Student: How does a binder grip a surface where greasy helical side chains lie among charged residues and exposed backbone? The target is a MarR family transcriptional regulator from Pseudonocardiaceae.

Target: MEDSPVALRVNLALRELLALAHDVQIALARRLGLGATDVQALQHLAAGTPMGTVDLAHALKIRSASATVLVDRLEAAGHVRRDPHPRDGRRVTLVVSEAARVEVRAALAPLVDAITRLTDGLAPGQAEVVARFLGDTTEILRAYAAEPPDAG

Starting minibinder: SFKKKLAIYLFFFPYNPRQIEAIKIGIEIAEKKKNGEGNSEEAKELKKKLKELLKDYNDDFKDIFKDL

Predicted starting complex, target first:
Amino acid sequence: MEDSPVALRVNLALRELLALAHDVQIALARRLGLGATDVQALQHLAAGTPMGTVDLAHALKIRSASATVLVDRLEAAGHVRRDPHPRDGRRVTLVVSEAARVEVRAALAPLVDAITRLTDGLAPGQAEVVARFLGDTTEILRAYAAEPPDAG
Amino acid sequence: SFKKKLAIYLFFFPYNPRQIEAIKIGIEIAEKKKNGEGNSEEAKELKKKLKELLKDYNDDFKDIFKDL
Repeated sequence: MEDSPVALRVNLALRELLALAHDVQIALARRLGLGATDVQALQHLAAGTPMGTVDLAHALKIRSASATVLVDRLEAAGHVRRDPHPRDGRRVTLVVSEAARVEVRAALAPLVDAITRLTDGLAPGQAEVVARFLGDTTEILRAYAAEPPDAG
Repeated sequence: SFKKKLAIYLFFFPYNPRQIEAIKIGIEIAEKKKNGEGNSEEAKELKKKLKELLKDYNDDFKDIFKDL
């Protein structure tokens, strides 16, 4: 069976897109003037259920002492504050500041605006095809990642 | 708006399958609103399911859905 040149271009584009995901994270960290782990911390604190420093250490897969240093740094920079837990005064809840949220949104705005203009420019039929292909690709990747390796 | 807040989520927050489930419901609600079905029984059930999924999440994630 002969390969379609268009299908080859699609496969190449998919490969390049996946490869650039890491570069986007590095660029975001640089725009914020933060280390990669610092940005990952802000991402976890803003997205999930309320977290203390120990929870953050587990999420980042770092030692508790390292998480404390990281939180101290983010607090000193005004990105995070430590709040007492409302029902257990021994616990600390970490809160991302409004200023940090504004900075993150501003750093992402060029990317978000460009991608949004791109997707808004697709005709509805084109958008449906793209959404289906990306969804099918996602499910293929998910199945591969979840499948245990063969014994032998 | 939901669309802009979702776009920020997709590029900022770590992958989380439970959050993705909530986002898929949010997209379905947005589609029903666009089609004039925002007050249908189906849309009401989706909003109820979304509220239940969101109850344990912080305000930043919940805010994505505020305009739905």

Tutor: It has to cover the nonpolar patches while giving polar groups partners in place of water. All structures and binding outcomes here are predictions from modeling, not measurements.

Student: Is the binder substitution pair Y15W/Q19V likely to hurt the interaction?

Tutor: No, predicted binding stays about the same, so the starting design stands. Loop residue Y15 loses its hydrogen bond to target R142, and Q19, in the second helix, loses its bond to the target's A47 backbone. Neither seems essential.

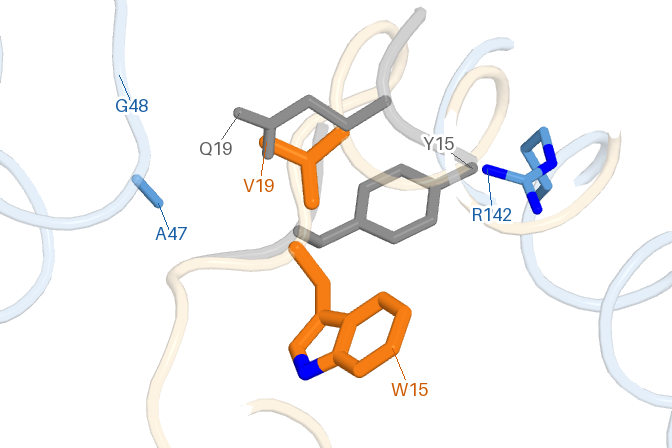
Q19V and Y15W near target A47, G48 and R142, with old side chains gray, new ones orange and target residues blue. In every panel, a dashed line is a polar contact in that particular model; the text counts only contacts that most of the models share.

Student: Would I8E/Y57R make a stronger or weaker binder?

Tutor: Neither, in the model, and it is set aside. In the first helix, E8 gains a salt bridge to target R105 but gives up isoleucine's contact with V112, perhaps an even trade. Loop position 57 only grazes target A47 either way.

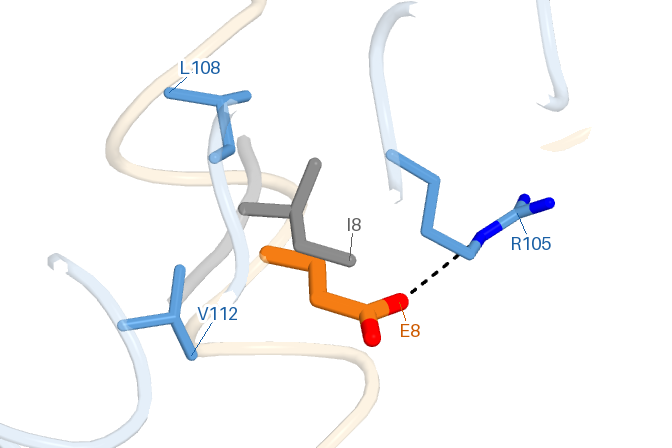
I8E beside target R105, L108 and V112.

Student: Which way does binding move with I8Y/Q19N/N58T?

Tutor: Upward, by prediction, making this the best design so far. Y8's broad ring reaches target L108 as well as R105 and V112, while N19 preserves the A47 backbone bond. Loop residue T58 drops asparagine's bond to target A46, but bonds backbone to backbone with G48 and rests against T49 and P50. More covered surface may help, though no substitution earns the credit alone.

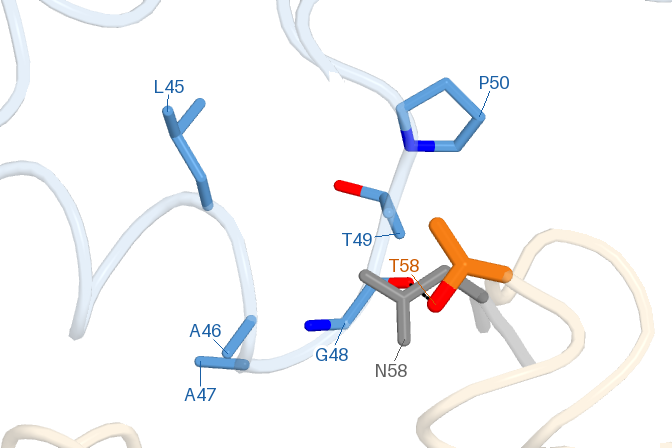
N58T along the target stretch from L45 to P50.

Student: Is F12K stronger than the best design so far?

Tutor: No, it is predicted to be far weaker. From the first helix, F12 fills a pocket lined by target L28, L42, Q43, A46, V104 and L108. With lysine the model finds no reliable placement, plausibly because burying a charge there is costly.

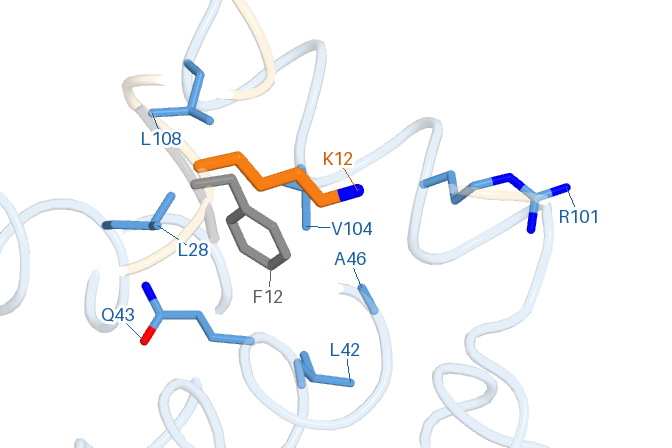
F12K amid target L28, L42, Q43, A46, V104 and L108.

Student: Is F12H an upgrade?

Tutor: No, a predicted downgrade. Histidine keeps the backbone hydrogen bond to target Q43 and touches V104 and L108, but loses L28, L42 and A46. Its smaller, polar ring apparently fills the pocket poorly, so F12 stays.

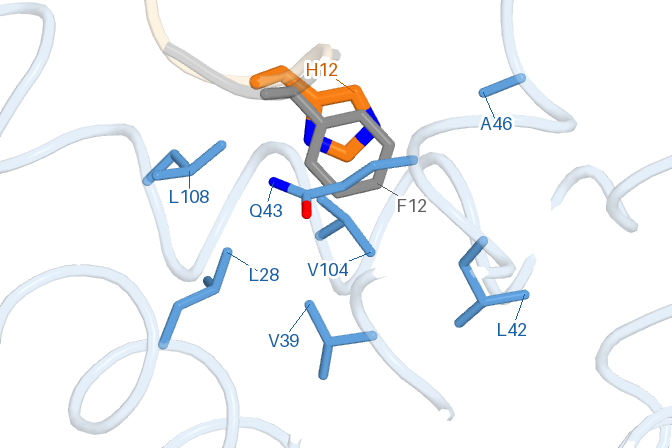
F12H near target L28, L42, Q43, V104 and L108.

Student: Is P14T likely to hurt?

Tutor: No, binding probably holds level, and proline stays. This loop residue lies against target Q43 and H44, whereas threonine keeps only H44. Proline's rigid ring appears optional.

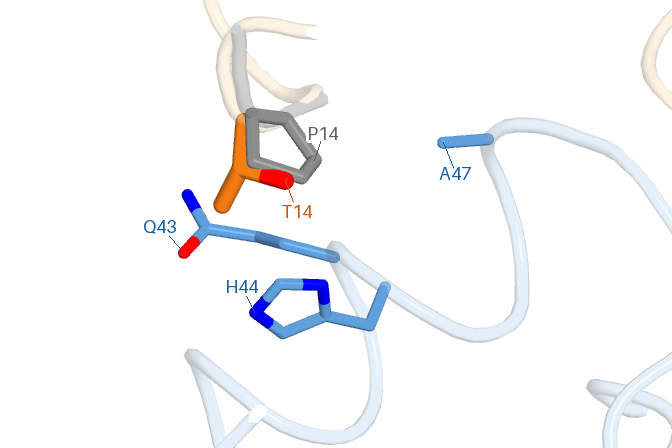
P14T beside target Q43, H44 and A47.

Student: Would Y15P be stronger or weaker?

Tutor: Comparable, the model says, so it is not adopted. Proline cannot hydrogen-bond to target R142, which again suggests that tyrosine's bond adds little.

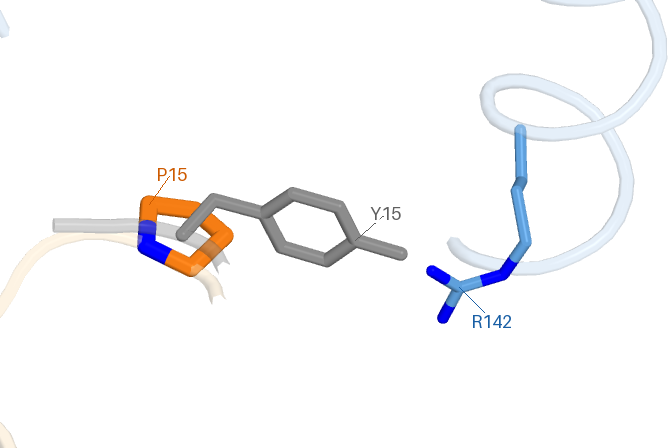
Y15P near target R142.

Student: What direction does binding take with A7L/F11L/Y57S?

Tutor: Downward, as computed, so all are dropped. In the first helix, L7 reaches target V112 and I115, and L11 covers L111 and I115, as phenylalanine does, plus V112. S57 loses tyrosine's contact with target G48 and T49. That loss might matter, but the contacts do not settle the cause.

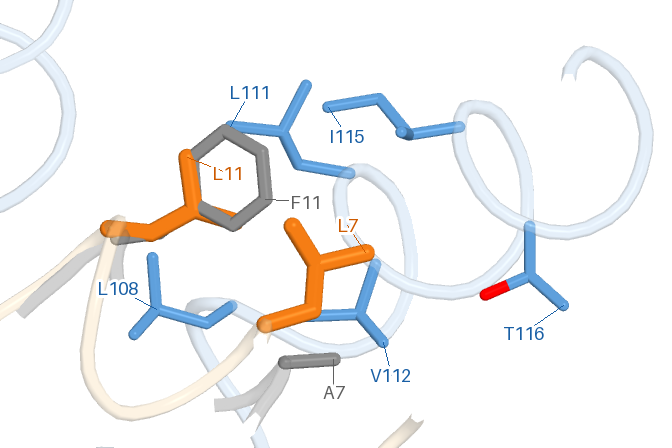
F11L and A7L facing target L111, V112 and I115.

Student: Does A7G/D60P bind more strongly than the best design so far?

Tutor: No, more weakly in the model. P60 still touches target R101 but cannot form aspartate's salt bridge, while G7 only brushes V112. Both positions are helical, and glycine and proline tend to destabilize helices, so either could contribute. Neither is kept.

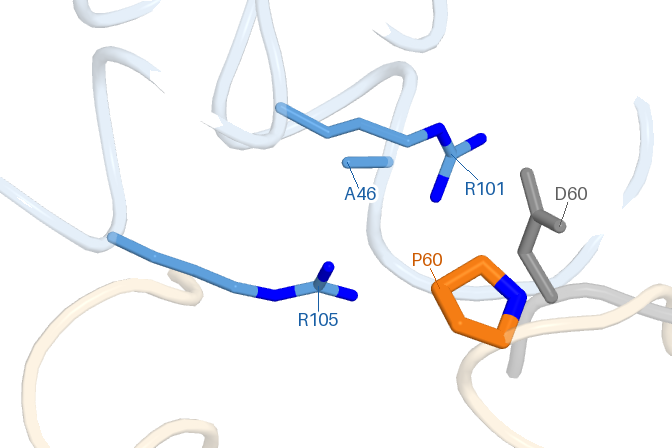
D60P near target A46, R101 and R105.

Student: Is K4R/F13A an upgrade?

Tutor: Yes, a large predicted one, and it becomes the best design so far. In the first helix, R4 forms a salt bridge with target D113, where lysine has no lasting partner. Loop residue 13 sheds the ring that leans on target A47, and binder Y9 now touches A47 and hydrogen-bonds to its backbone. Alanine may make room for Y9, though the two substitutions share the result.

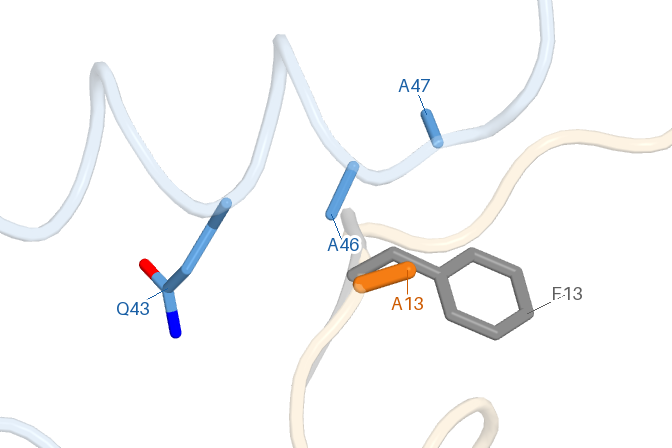
F13A beside target Q43, A46 and A47.

Student: Is R4N/Y8F likely to hurt?

Tutor: Yes, it likely does, so R4 and Y8 remain. Neutral N4 loses the bridge to target D113, while F8 touches the same R105, L108, A109 and V112 as tyrosine. The lost charge is the more visible explanation, but the missing hydroxyl could also count.

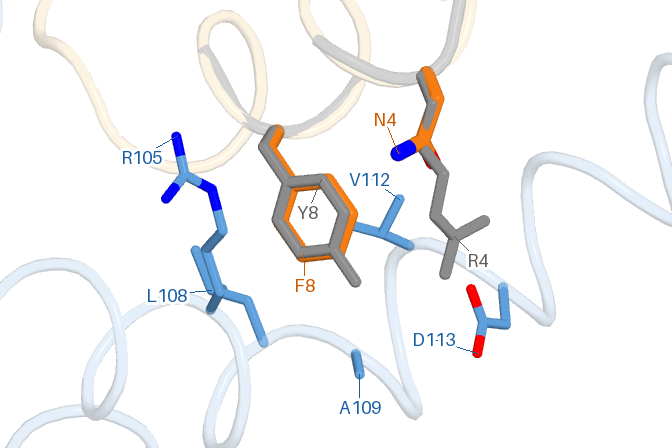
Y8F and R4N near target R105, L108, A109, V112 and D113.

Student: Would A13I be stronger or weaker?

Tutor: Weaker, by prediction, so alanine stays. Isoleucine presses on target A47, and binder Y9 loses both its contact and its hydrogen bond there. This supports the idea that bulk at 13 crowds out a more useful neighbor.

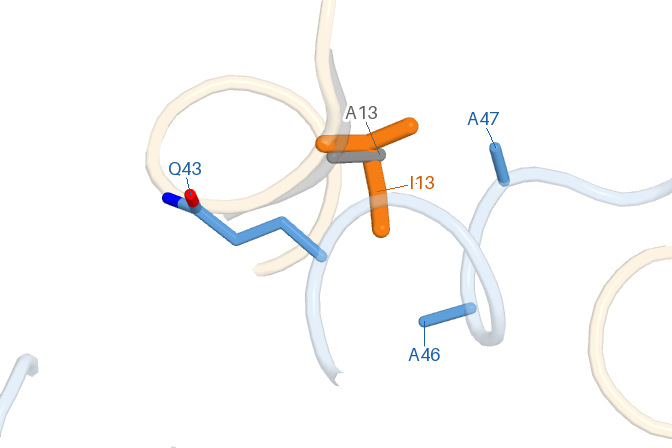
A13I beside target Q43, A46 and A47.

Student: Which way does P14H move binding?

Tutor: Upward in the model, giving a new best design so far. H14 keeps proline's contacts with target Q43 and H44, gives up A47, and adds a backbone-to-backbone hydrogen bond with Q43. Binder A13 also settles against target A46. Proline lacks a backbone NH, but threonine has one and brings no gain in the earlier design, so histidine's shape or the altered neighbor at 13 may matter too.

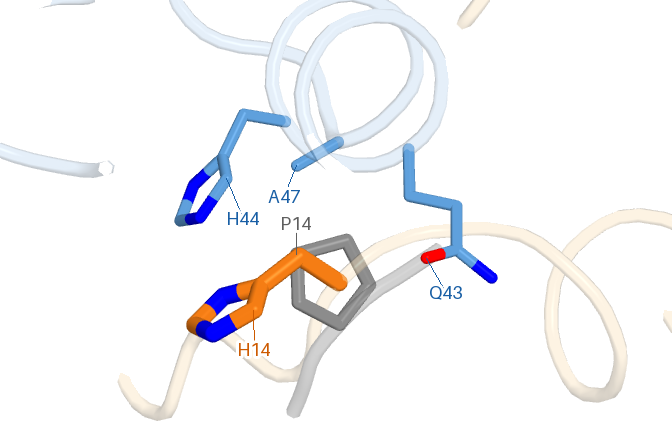
P14H beside target Q43, H44 and A47.

Student: Is F11L/I23A/Y57S stronger than the best design so far?

Tutor: No, it is predicted to be equivalent and is not kept. L11 loses target L108 but holds L111, V112 and I115. Position 23, in the second helix, stays clear of the target. S57 merely skims target G48, and binder T58 loses a bond there, while binder N16 gains one to T49, possibly compensating.

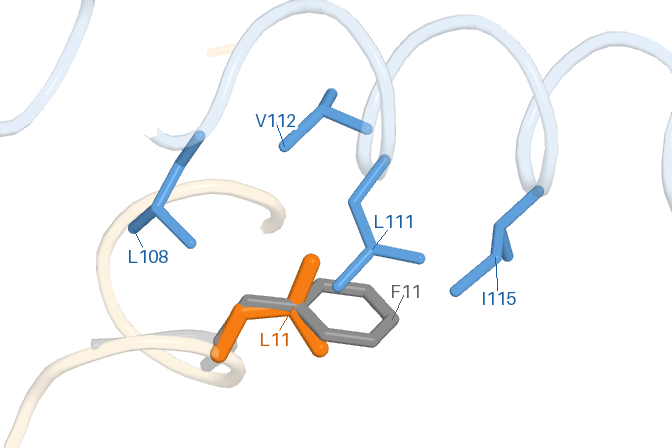
F11L facing target L108, L111, V112 and I115.

Student: Is F12V/A13M/D56I an upgrade?

Tutor: No, a large predicted downgrade. V12 keeps the backbone bond to target Q43, but its side chain reaches only V104. M13 loosens the contact with target A46, and loop residue I56 loses aspartate's salt bridge to target R87. An underfilled pocket fits the other results at 12, although this candidate cannot separate the causes.

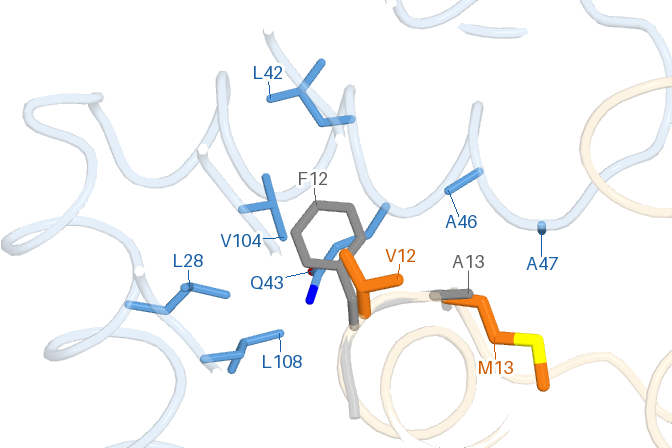
F12V and A13M near target L28, L42, Q43, A46, A47 and V104.

Student: Is A7L/K66E likely to hurt?

Tutor: No, predicted binding is about unchanged, so it is set aside. L7 leans on target V112, which alanine hardly reaches, but binder F11 loses that contact, perhaps canceling the gain. Position 66, in the fourth helix, engages the target in neither form.

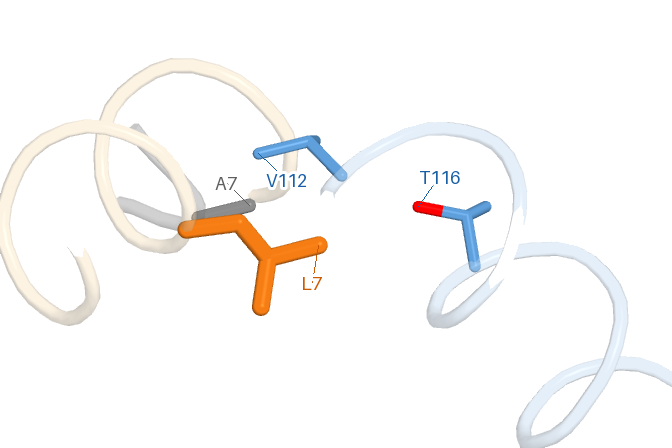
A7L near target V112 and T116.

Student: Which design is best overall?

Tutor: The one carrying K4R/I8Y/F13A/P14H/Q19N/N58T. Its modeled interface is confident, and it is predicted to bind far better than the start.

Final design: SFKRKLAYYLFFAHYNPRNIEAIKIGIEIAEKKKNGEGNSEEAKELKKKLKELLKDYTDDFKDIFKDL

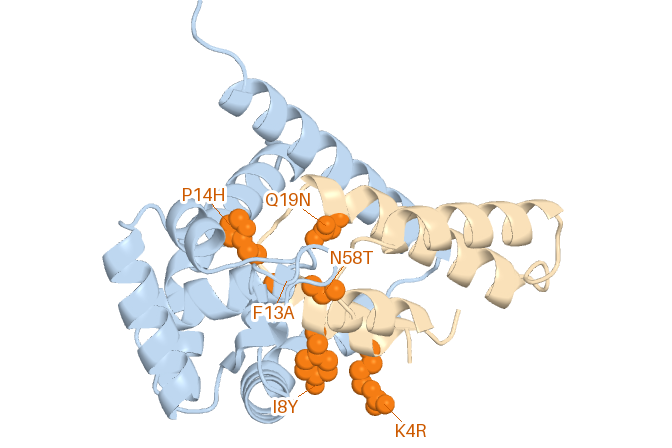
The final complex, with target pale blue, binder pale orange and side chains that differ from the start as orange spheres.

Student: What does this target want from a binder?

Tutor: The predictions favor a large nonpolar ring at binder 12, filling the pocket around target L28, L42 and V104. Beside it, Y8 and a hydrophobic residue at 11 cover the target helix from R105 to I115. They favor small alanine at 13, leaving Y9 access to target A47, with H14 and T58 bonding to the backbone of Q43 and G48.

Around this core, binder K3, D56 and D60 pair with target D120, R87 and R101. R4 belongs to a favored pair, though its D113 bridge is not among the final model's contacts. Position 15 is tolerant. The predictions argue against charged, polar or small side chains at 12, bulk at 13 and, less certainly, helix breakers at 7 and 60.